# Minibinder design against a Magnetovibrio cytochrome c domain-containing protein

Target sequence: MDSQGLHPDAPRHKSPIKWMALVALSLVSLTTYAMWDQEKISIKASVTIPPLSASAQRGRAIFATACQECHGVDGAGGSRKGQPLIHPMYRDNQFPDFVFKKSIRDGKREKNWRFGPMPAIDTLTEQQIDEVTEFVRAVQNASGID

Starting binder: DEAREIYRRRYGFGDPRDVDEWLATIPRDIDSLSDEEVRQYADYIARMLAANPELLRAVRRAGLSRRLERLRRRAAR

Predicted starting complex, target first:
């Protein structure tokens, strides 16, 4: 006669406390994700486009194809994939051109907690990187970012 | 507080998340850099730390002090 293995001790899966905890954890997780995701698109800069040199005009066209999807129109942000570039933290005395160009050339493998890593943009020549940089700096300066 | 907001907009390090973004600029693979790049980075980081003392604490908390010292030593040769 085998009576012991047929039904284990009454499991506590009937306890409503365990189910309430799972639901609460799920709701907290969903609301945390939603708030974090919404914060990304709320990070948007006010942008002023100055008269552009011929080089910077080419830079703007390159920006639209290579950068805009992640960094927003003219670097203004509002994307879930990248931060605004027209932002005080990227002014040239805090984020000099060589660092900026290095980021484009090689990407940034470090995860930004808001936006994740930036891939290298290896389809651009050094001249095109210079032109994009000139464009972004012109917009930063015109938008009140030294 | 309007004054604090103007300062944060102008300098960028009032938000801890901007500090994390700056930390990512410290080069991970110093050996791949040219001597000129190493000097540019060492000078840049020194200026930032001098102007923004809170960044040094962030470097220490992130465990980047050894990497920064290697960069400084390489730049000095």
């Amino acid at each position: 006669m085998d009576s012991q293995g047929l039904h284990p001790d009454a499991p506590r899966h009937k306890s409503p406390i365990k189910w309430m905890a799972l639901v609460a954890l799920s709701l907290v997780s969903l609301t945390t994700y939603a708030m974090w995701d919404q914060e990304k698109i709320s990070i948007k800069a006010s942008v002023t486009i100055p008269p552009l040199s011929a080089s910077a005009q080419r830079g703007r066209a390159i920006f639209a194809t290579a950068c805009q999807e992640c960094h927003g129109v003219d670097g203004a942000g509002g994307s879930r994939k990248g931060q605004p570039l027209i932002h005080p933290m990227y002014r040239d005395n805090q984020f000099p051109d060589f660092v900026f160009k290095k980021s484009i050339r090689d990407g940034k493998r470090e995860k930004n907690w808001r936006f994740g890593p930036m891939p290298a943009i290896d389809t651009l020549t050094e001249q095109q990187i210079d032109e994009v940089t000139e464009f972004v700096r012109a917009v930063q300066n015109a938008s009140g970012i030294d | 507080d309007e004054a604090r907001e103007i300062y944060r907009r102008r300098y960028g390090f009032g938000d801890p998340r901007d500090v994390d973004e700056w930390l990512a600029t410290i080069p991970r693979d110093i050996d791949s850099l040219s001597d000129e790049e190493v000097r540019q980075y060492a000078d840049y980081i020194a200026r930032m730390l001098a102007a923004n003392p809170e960044l040094l604490r962030a470097v220490r908390r992130a465990g980047l002090s050894r990497r920064l010292e290697r960069l400084r030593r390489r730049a000095a040769r």

All structures and binding outcomes here were computed, and none was checked by experiment.

## 1. Y44K

Y44, in binder helix 3, hydrogen-bonded to the backbone of target Q94 and lay against P96, F98 and V99. The predicted outcome of Y44K for target engagement was a large loss, so the starting binder remained the parent sequence. The candidate could not be placed reliably, probably because a flexible, charged lysine covers this hydrophobic patch poorly.

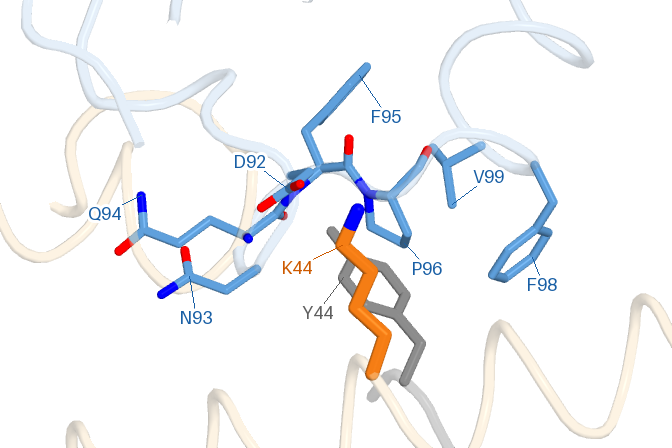
Y44K overlaid on the parent's pose near target Q94, P96, F98 and V99, with the old side chain gray, the new one orange and target residues blue. Here and below, any dashes link polar atoms that lie close in one sampled model; only those that persist from model to model count as bonds in the text.

## 2. D18Q

D18, in helix 2, rested against target M89. Introducing D18Q raised the predicted affinity, and the swap was kept. Q18 held the same contact, although binder D15 and R28 lost salt bridges. A neutral side chain may be easier to bury beside methionine.

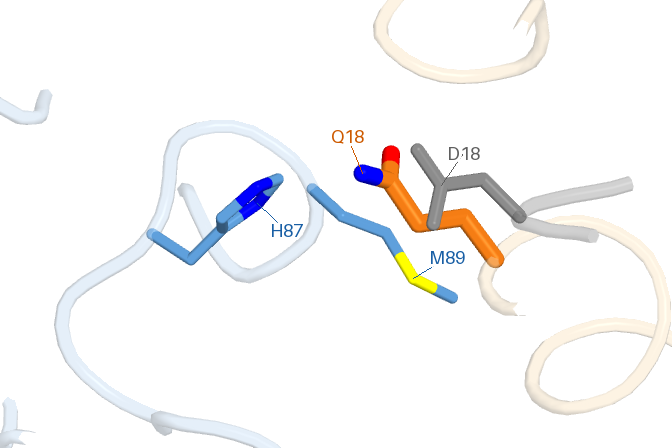
D18Q beside target H87 and M89.

## 3. D20A

D20, in helix 2, touched target W113. The modelled consequence of D20A was preserved binding, and the parent sequence stayed. Alanine gave up the contact, suggesting it contributed little. Elsewhere, binder R28 regained a salt bridge and E37 lost one.

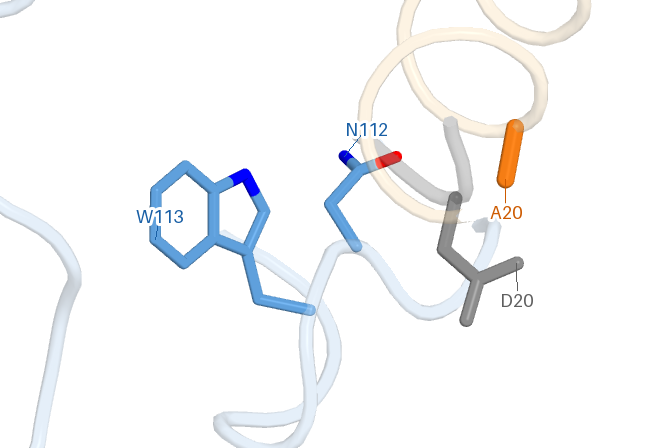
D20A beside target N112 and W113.

## 4. R17D

R17, in helix 2, hydrogen-bonded to the backbone of target K40 but pressed against the like-charged R114. The computed outcome of R17D was improved engagement, and it was carried forward. D17 formed salt bridges with target K40 and R114, plus a backbone hydrogen bond to W113. Turning repulsion into attraction likely explains the gain.

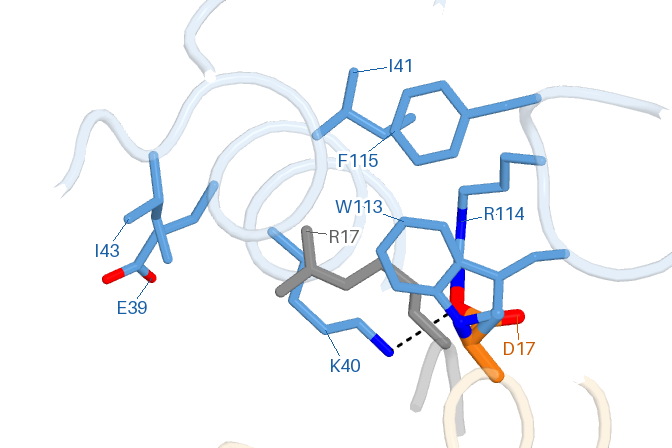
R17D near target K40, W113 and R114.

## 5. N52R

N52, in a binder loop, had no lasting contact with the target. Introducing N52R lowered the predicted affinity, and the swap was dropped. Arginine found no partner either, yet the binder moved. The contacts did not explain the loss.

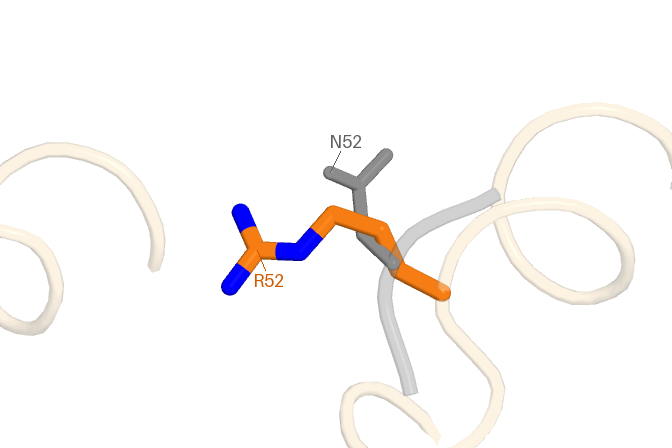
N52R, with no target residue near enough to draw.

## 6. P16E, T25S and Y44W

In helix 2, P16 made no regular contact and T25 touched target F95 and V99. Y44 still covered target P96, F98 and V99. The predicted consequence of the three swaps was strengthened binding, and all entered the parent sequence.

E16 remained unengaged, while S25 kept F95, released V99 and hydrogen-bonded to target K108. W44 retained tyrosine's contacts, including the bond to the Q94 backbone. The broader ring or the new hydrogen bond may have helped, but neither was tested alone.

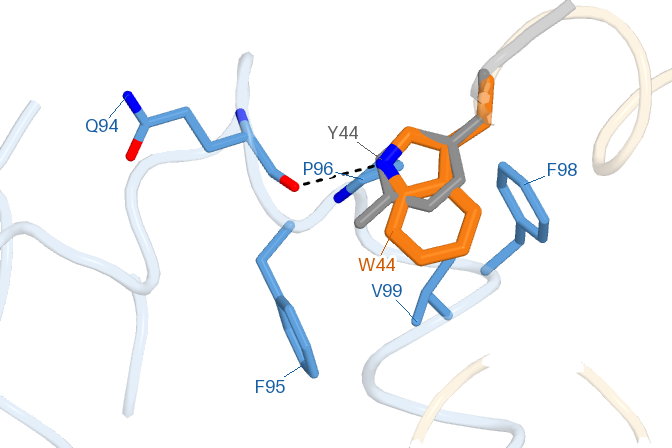
Y44W against target Q94, P96, F98 and V99.

## 7. Y7L, D17R and Y41W

Y7, in helix 1, lay against target H87 and P88. D17 touched target W113 and paired with R114, and Y41, in helix 3, met F98. Their combined predicted outcome was a large loss of engagement, and none was kept.

The binder shifted, L7 lost contact and R17 only grazed the target, although W41 added V99 and K102. Binder E21 lost a hydrogen bond and E37 its salt bridge. Undoing the charge match at position 17 plausibly contributed, but the other swaps could share responsibility.

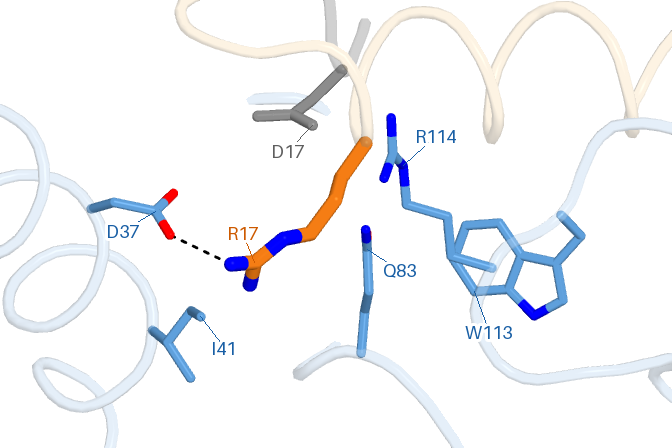
D17R near target Q83, W113 and R114.

## 8. Y41L

Y41 leaned on target F98. Introducing Y41L reduced the modelled affinity, so tyrosine stayed. Leucine still reached F98, and the contacts showed no clear cause. A smaller, nonaromatic side chain may cover the ring less well.

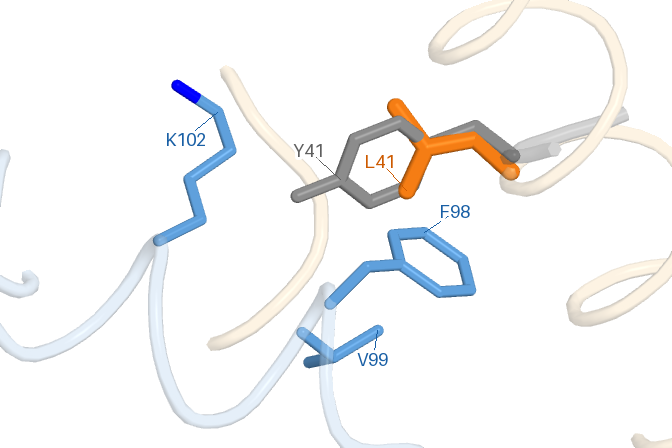
Y41L near target F98, V99 and K102.

## 9. E37W

E37, in helix 3, formed a salt bridge with target K102. The predicted consequence of E37W was greatly weakened binding, and it was discarded. W37 lay against F98 and K102, with the binder displaced. The salt bridge was gone, but the greater problem may have been fitting so bulky a ring.

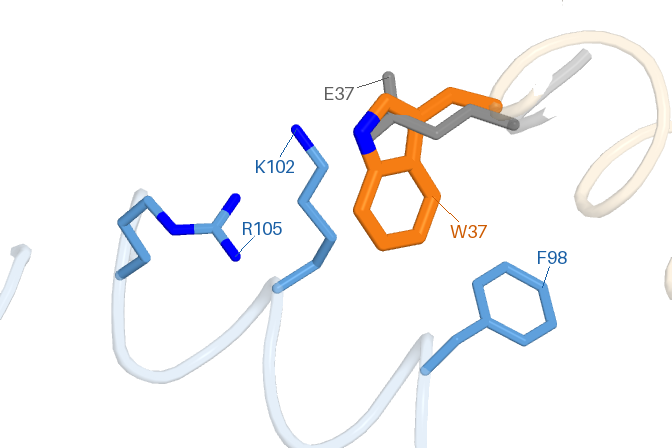
E37W near target F98, K102 and R105.

## 10. Q18L

Q18 touched target M89. The computed outcome of Q18L was essentially no change in engagement, and glutamine stayed. L18 reached both M89 and F95, while the binder moved and helix 1 traded contacts. This fitted the idea that position 18 benefits from being uncharged, whether polar or hydrophobic.

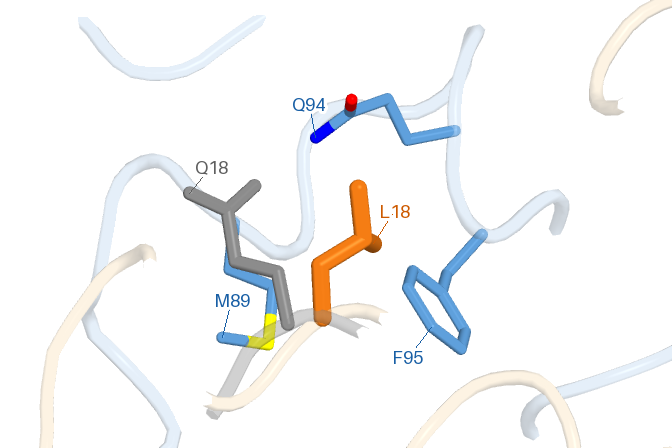
Q18L near target M89, Q94 and F95.

## 11. A24Q, L33T and Q40N

A24, in helix 2, skimmed target K108, loop residue L33 skimmed K102, and Q40, in helix 3, met F98. Introducing these swaps lowered the predicted affinity, and the parent sequence stood.

Q24 reached target K108 and E110, T33 lost contact and N40 kept F98. Binder E21 lost its hydrogen bond to target Q83, and S25 left F95. Those losses may have outweighed the added contact, though no swap was isolated.

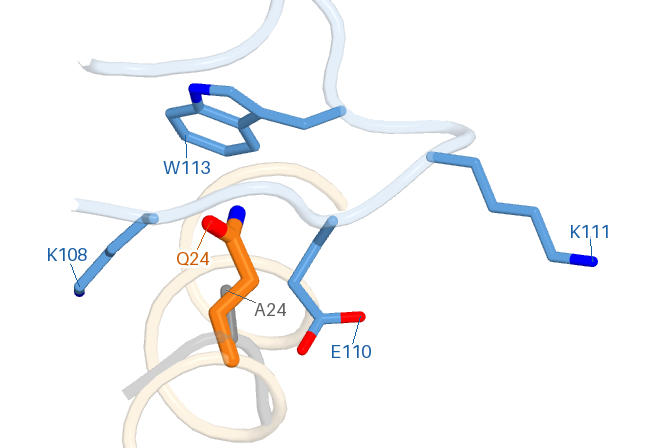
A24Q near target K108, E110 and W113.

## 12. R28D, L33M and E37L

Loop residue R28 paired with target E110 but sat near the like-charged R109. L33 brushed target K102, with which E37 formed a salt bridge. The modelled consequence of the set was strengthened binding, and all three were kept.

The binder settled differently, with D28 forming a salt bridge to R109, M33 lying along K102, and L37 touching F98 and K102. Relieved repulsion and added nonpolar contact were plausible, inseparable contributors. The salt bridge at position 37 appeared dispensable here, pointing to bulk as tryptophan's problem.

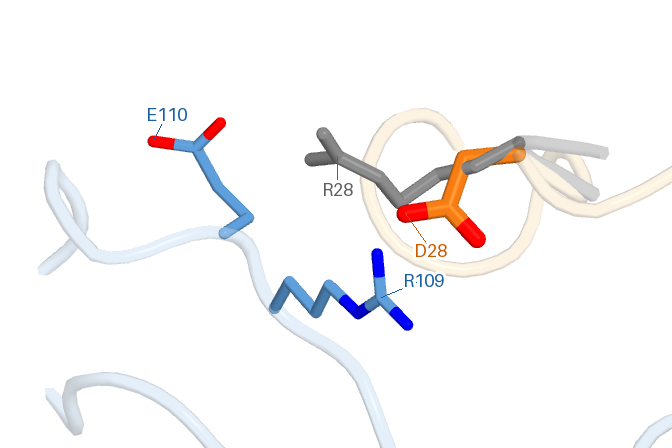
R28D beside target R109 and E110.

## 13. A3S

A3, in helix 1, made glancing contact with target S143. The predicted outcome of A3S was unchanged engagement, and it was not adopted. Serine made no lasting contact and several helix 1 contacts lapsed, suggesting they were peripheral.

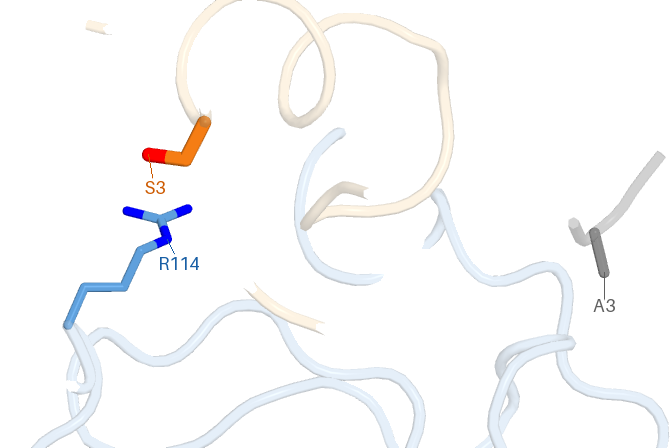
A3S near target R114, with the parent overlaid on the new pose.

## 14. W44N

W44 covered target P96, F98 and V99 and hydrogen-bonded to the Q94 backbone. Introducing W44N lowered the computed affinity, so tryptophan stayed. N44 kept P96 and F98 but lost V99 and the hydrogen bond, and binder S25 lost its bond to target K108. As with lysine, the patch seemed to miss a broad aromatic ring.

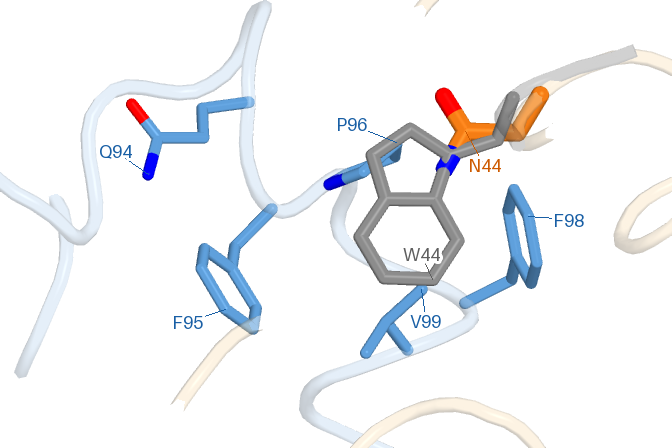
W44N near target Q94, P96, F98 and V99.

## 15. R4S

R4, in helix 1, touched target P88 close to the like-charged R91. The predicted consequence of R4S was preserved binding, leaving the parent sequence in place. Serine did not engage the target, and neighboring contacts fell away. Lost contact and relieved repulsion may have cancelled, or both may have been minor.

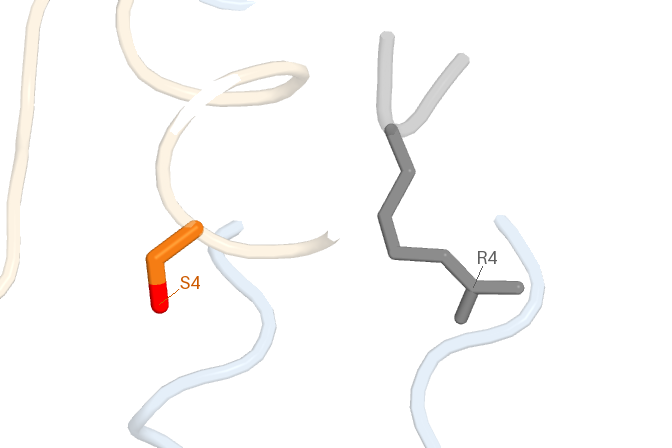
R4S with the parent overlaid on the new pose and no target residue near enough to draw.

## 16. A3T, Y11S and W44I

A3 grazed target S143. Y11, also in helix 1, lay along target A76, G77 and G78 and made a backbone hydrogen bond to R114. W44 covered the patch around target F98. The predicted outcome for engagement was a large loss, and the candidate was dropped.

No reliable binding arrangement emerged. Earlier results at position 44 made W44I a suspect, but it was not tested alone.

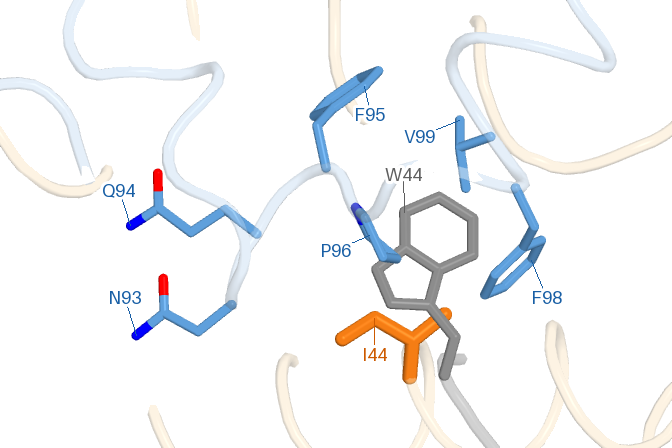
W44I near target Q94, P96, F98 and V99.

## 17. R10I

R10, in helix 1, rested against target I43. Introducing R10I left the predicted affinity about the same, and arginine stayed. I10 made no lasting contact and binder Y7 left target P84 and I86, again suggesting that helix 1 tolerated some lost contact.

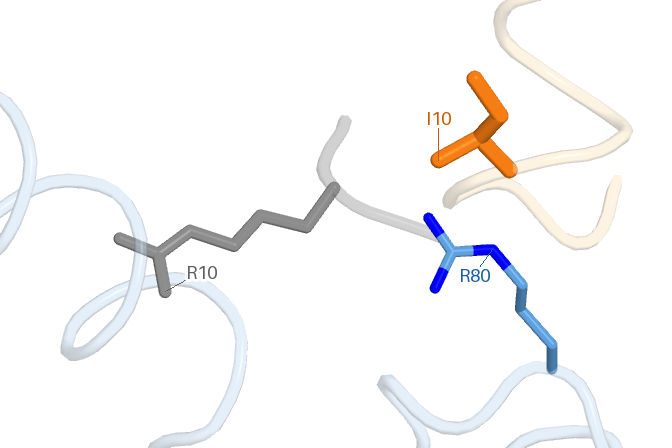
R10I near target R80, with the parent overlaid on the new pose.

## 18. Y11S

Y11 lined target A76 to G78, with a backbone hydrogen bond to R114. The computed consequence of Y11S alone was preserved binding, and it was not adopted. S11 merely brushed target P84, so tyrosine's contacts appeared dispensable. This strengthened the suspicion of W44I in candidate 16, without excluding A3T or a combined effect.

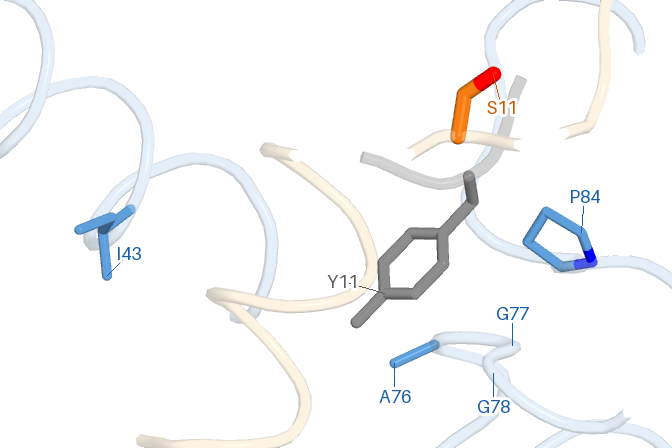
Y11S near target A76, G77, G78 and P84.

## The final design

Candidate 12 was best overall, with a confidently modelled interface and far better predicted binding than the starting binder. It carried P16E, R17D, D18Q, T25S, R28D, L33M, E37L and Y44W.

Final binder: DEAREIYRRRYGFGDEDQVDEWLASIPDDIDSMSDELVRQYADWIARMLAANPELLRAVRRAGLSRRLERLRRRAAR

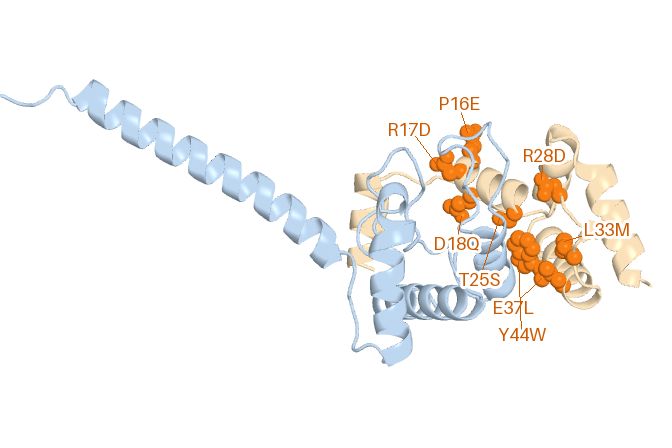
The final complex, with the target pale blue, the binder pale orange and side chains that differ from the start as orange spheres.

## What the predictions favored

The predictions favored aromatic cover for target P96, F98 and V99, with tryptophan or tyrosine at binder position 44 also bonding to the Q94 backbone, and tyrosine at 41. They favored an acid at 17 facing target R114 and an uncharged residue at 18 beside M89. S25, D28, M33 and L37 suited target K108, R109, K102 and F98, though they were only tested in groups.

Binder F13 and E21 sat extensively against the target around Q83 and M89, but were never varied. Positions 3, 4, 10, 11 and 20 tolerated single swaps.

Predicted binding suffered with lysine or asparagine at 44, leucine at 41, tryptophan at 37, arginine at 17 and, for unclear reasons, arginine at 52.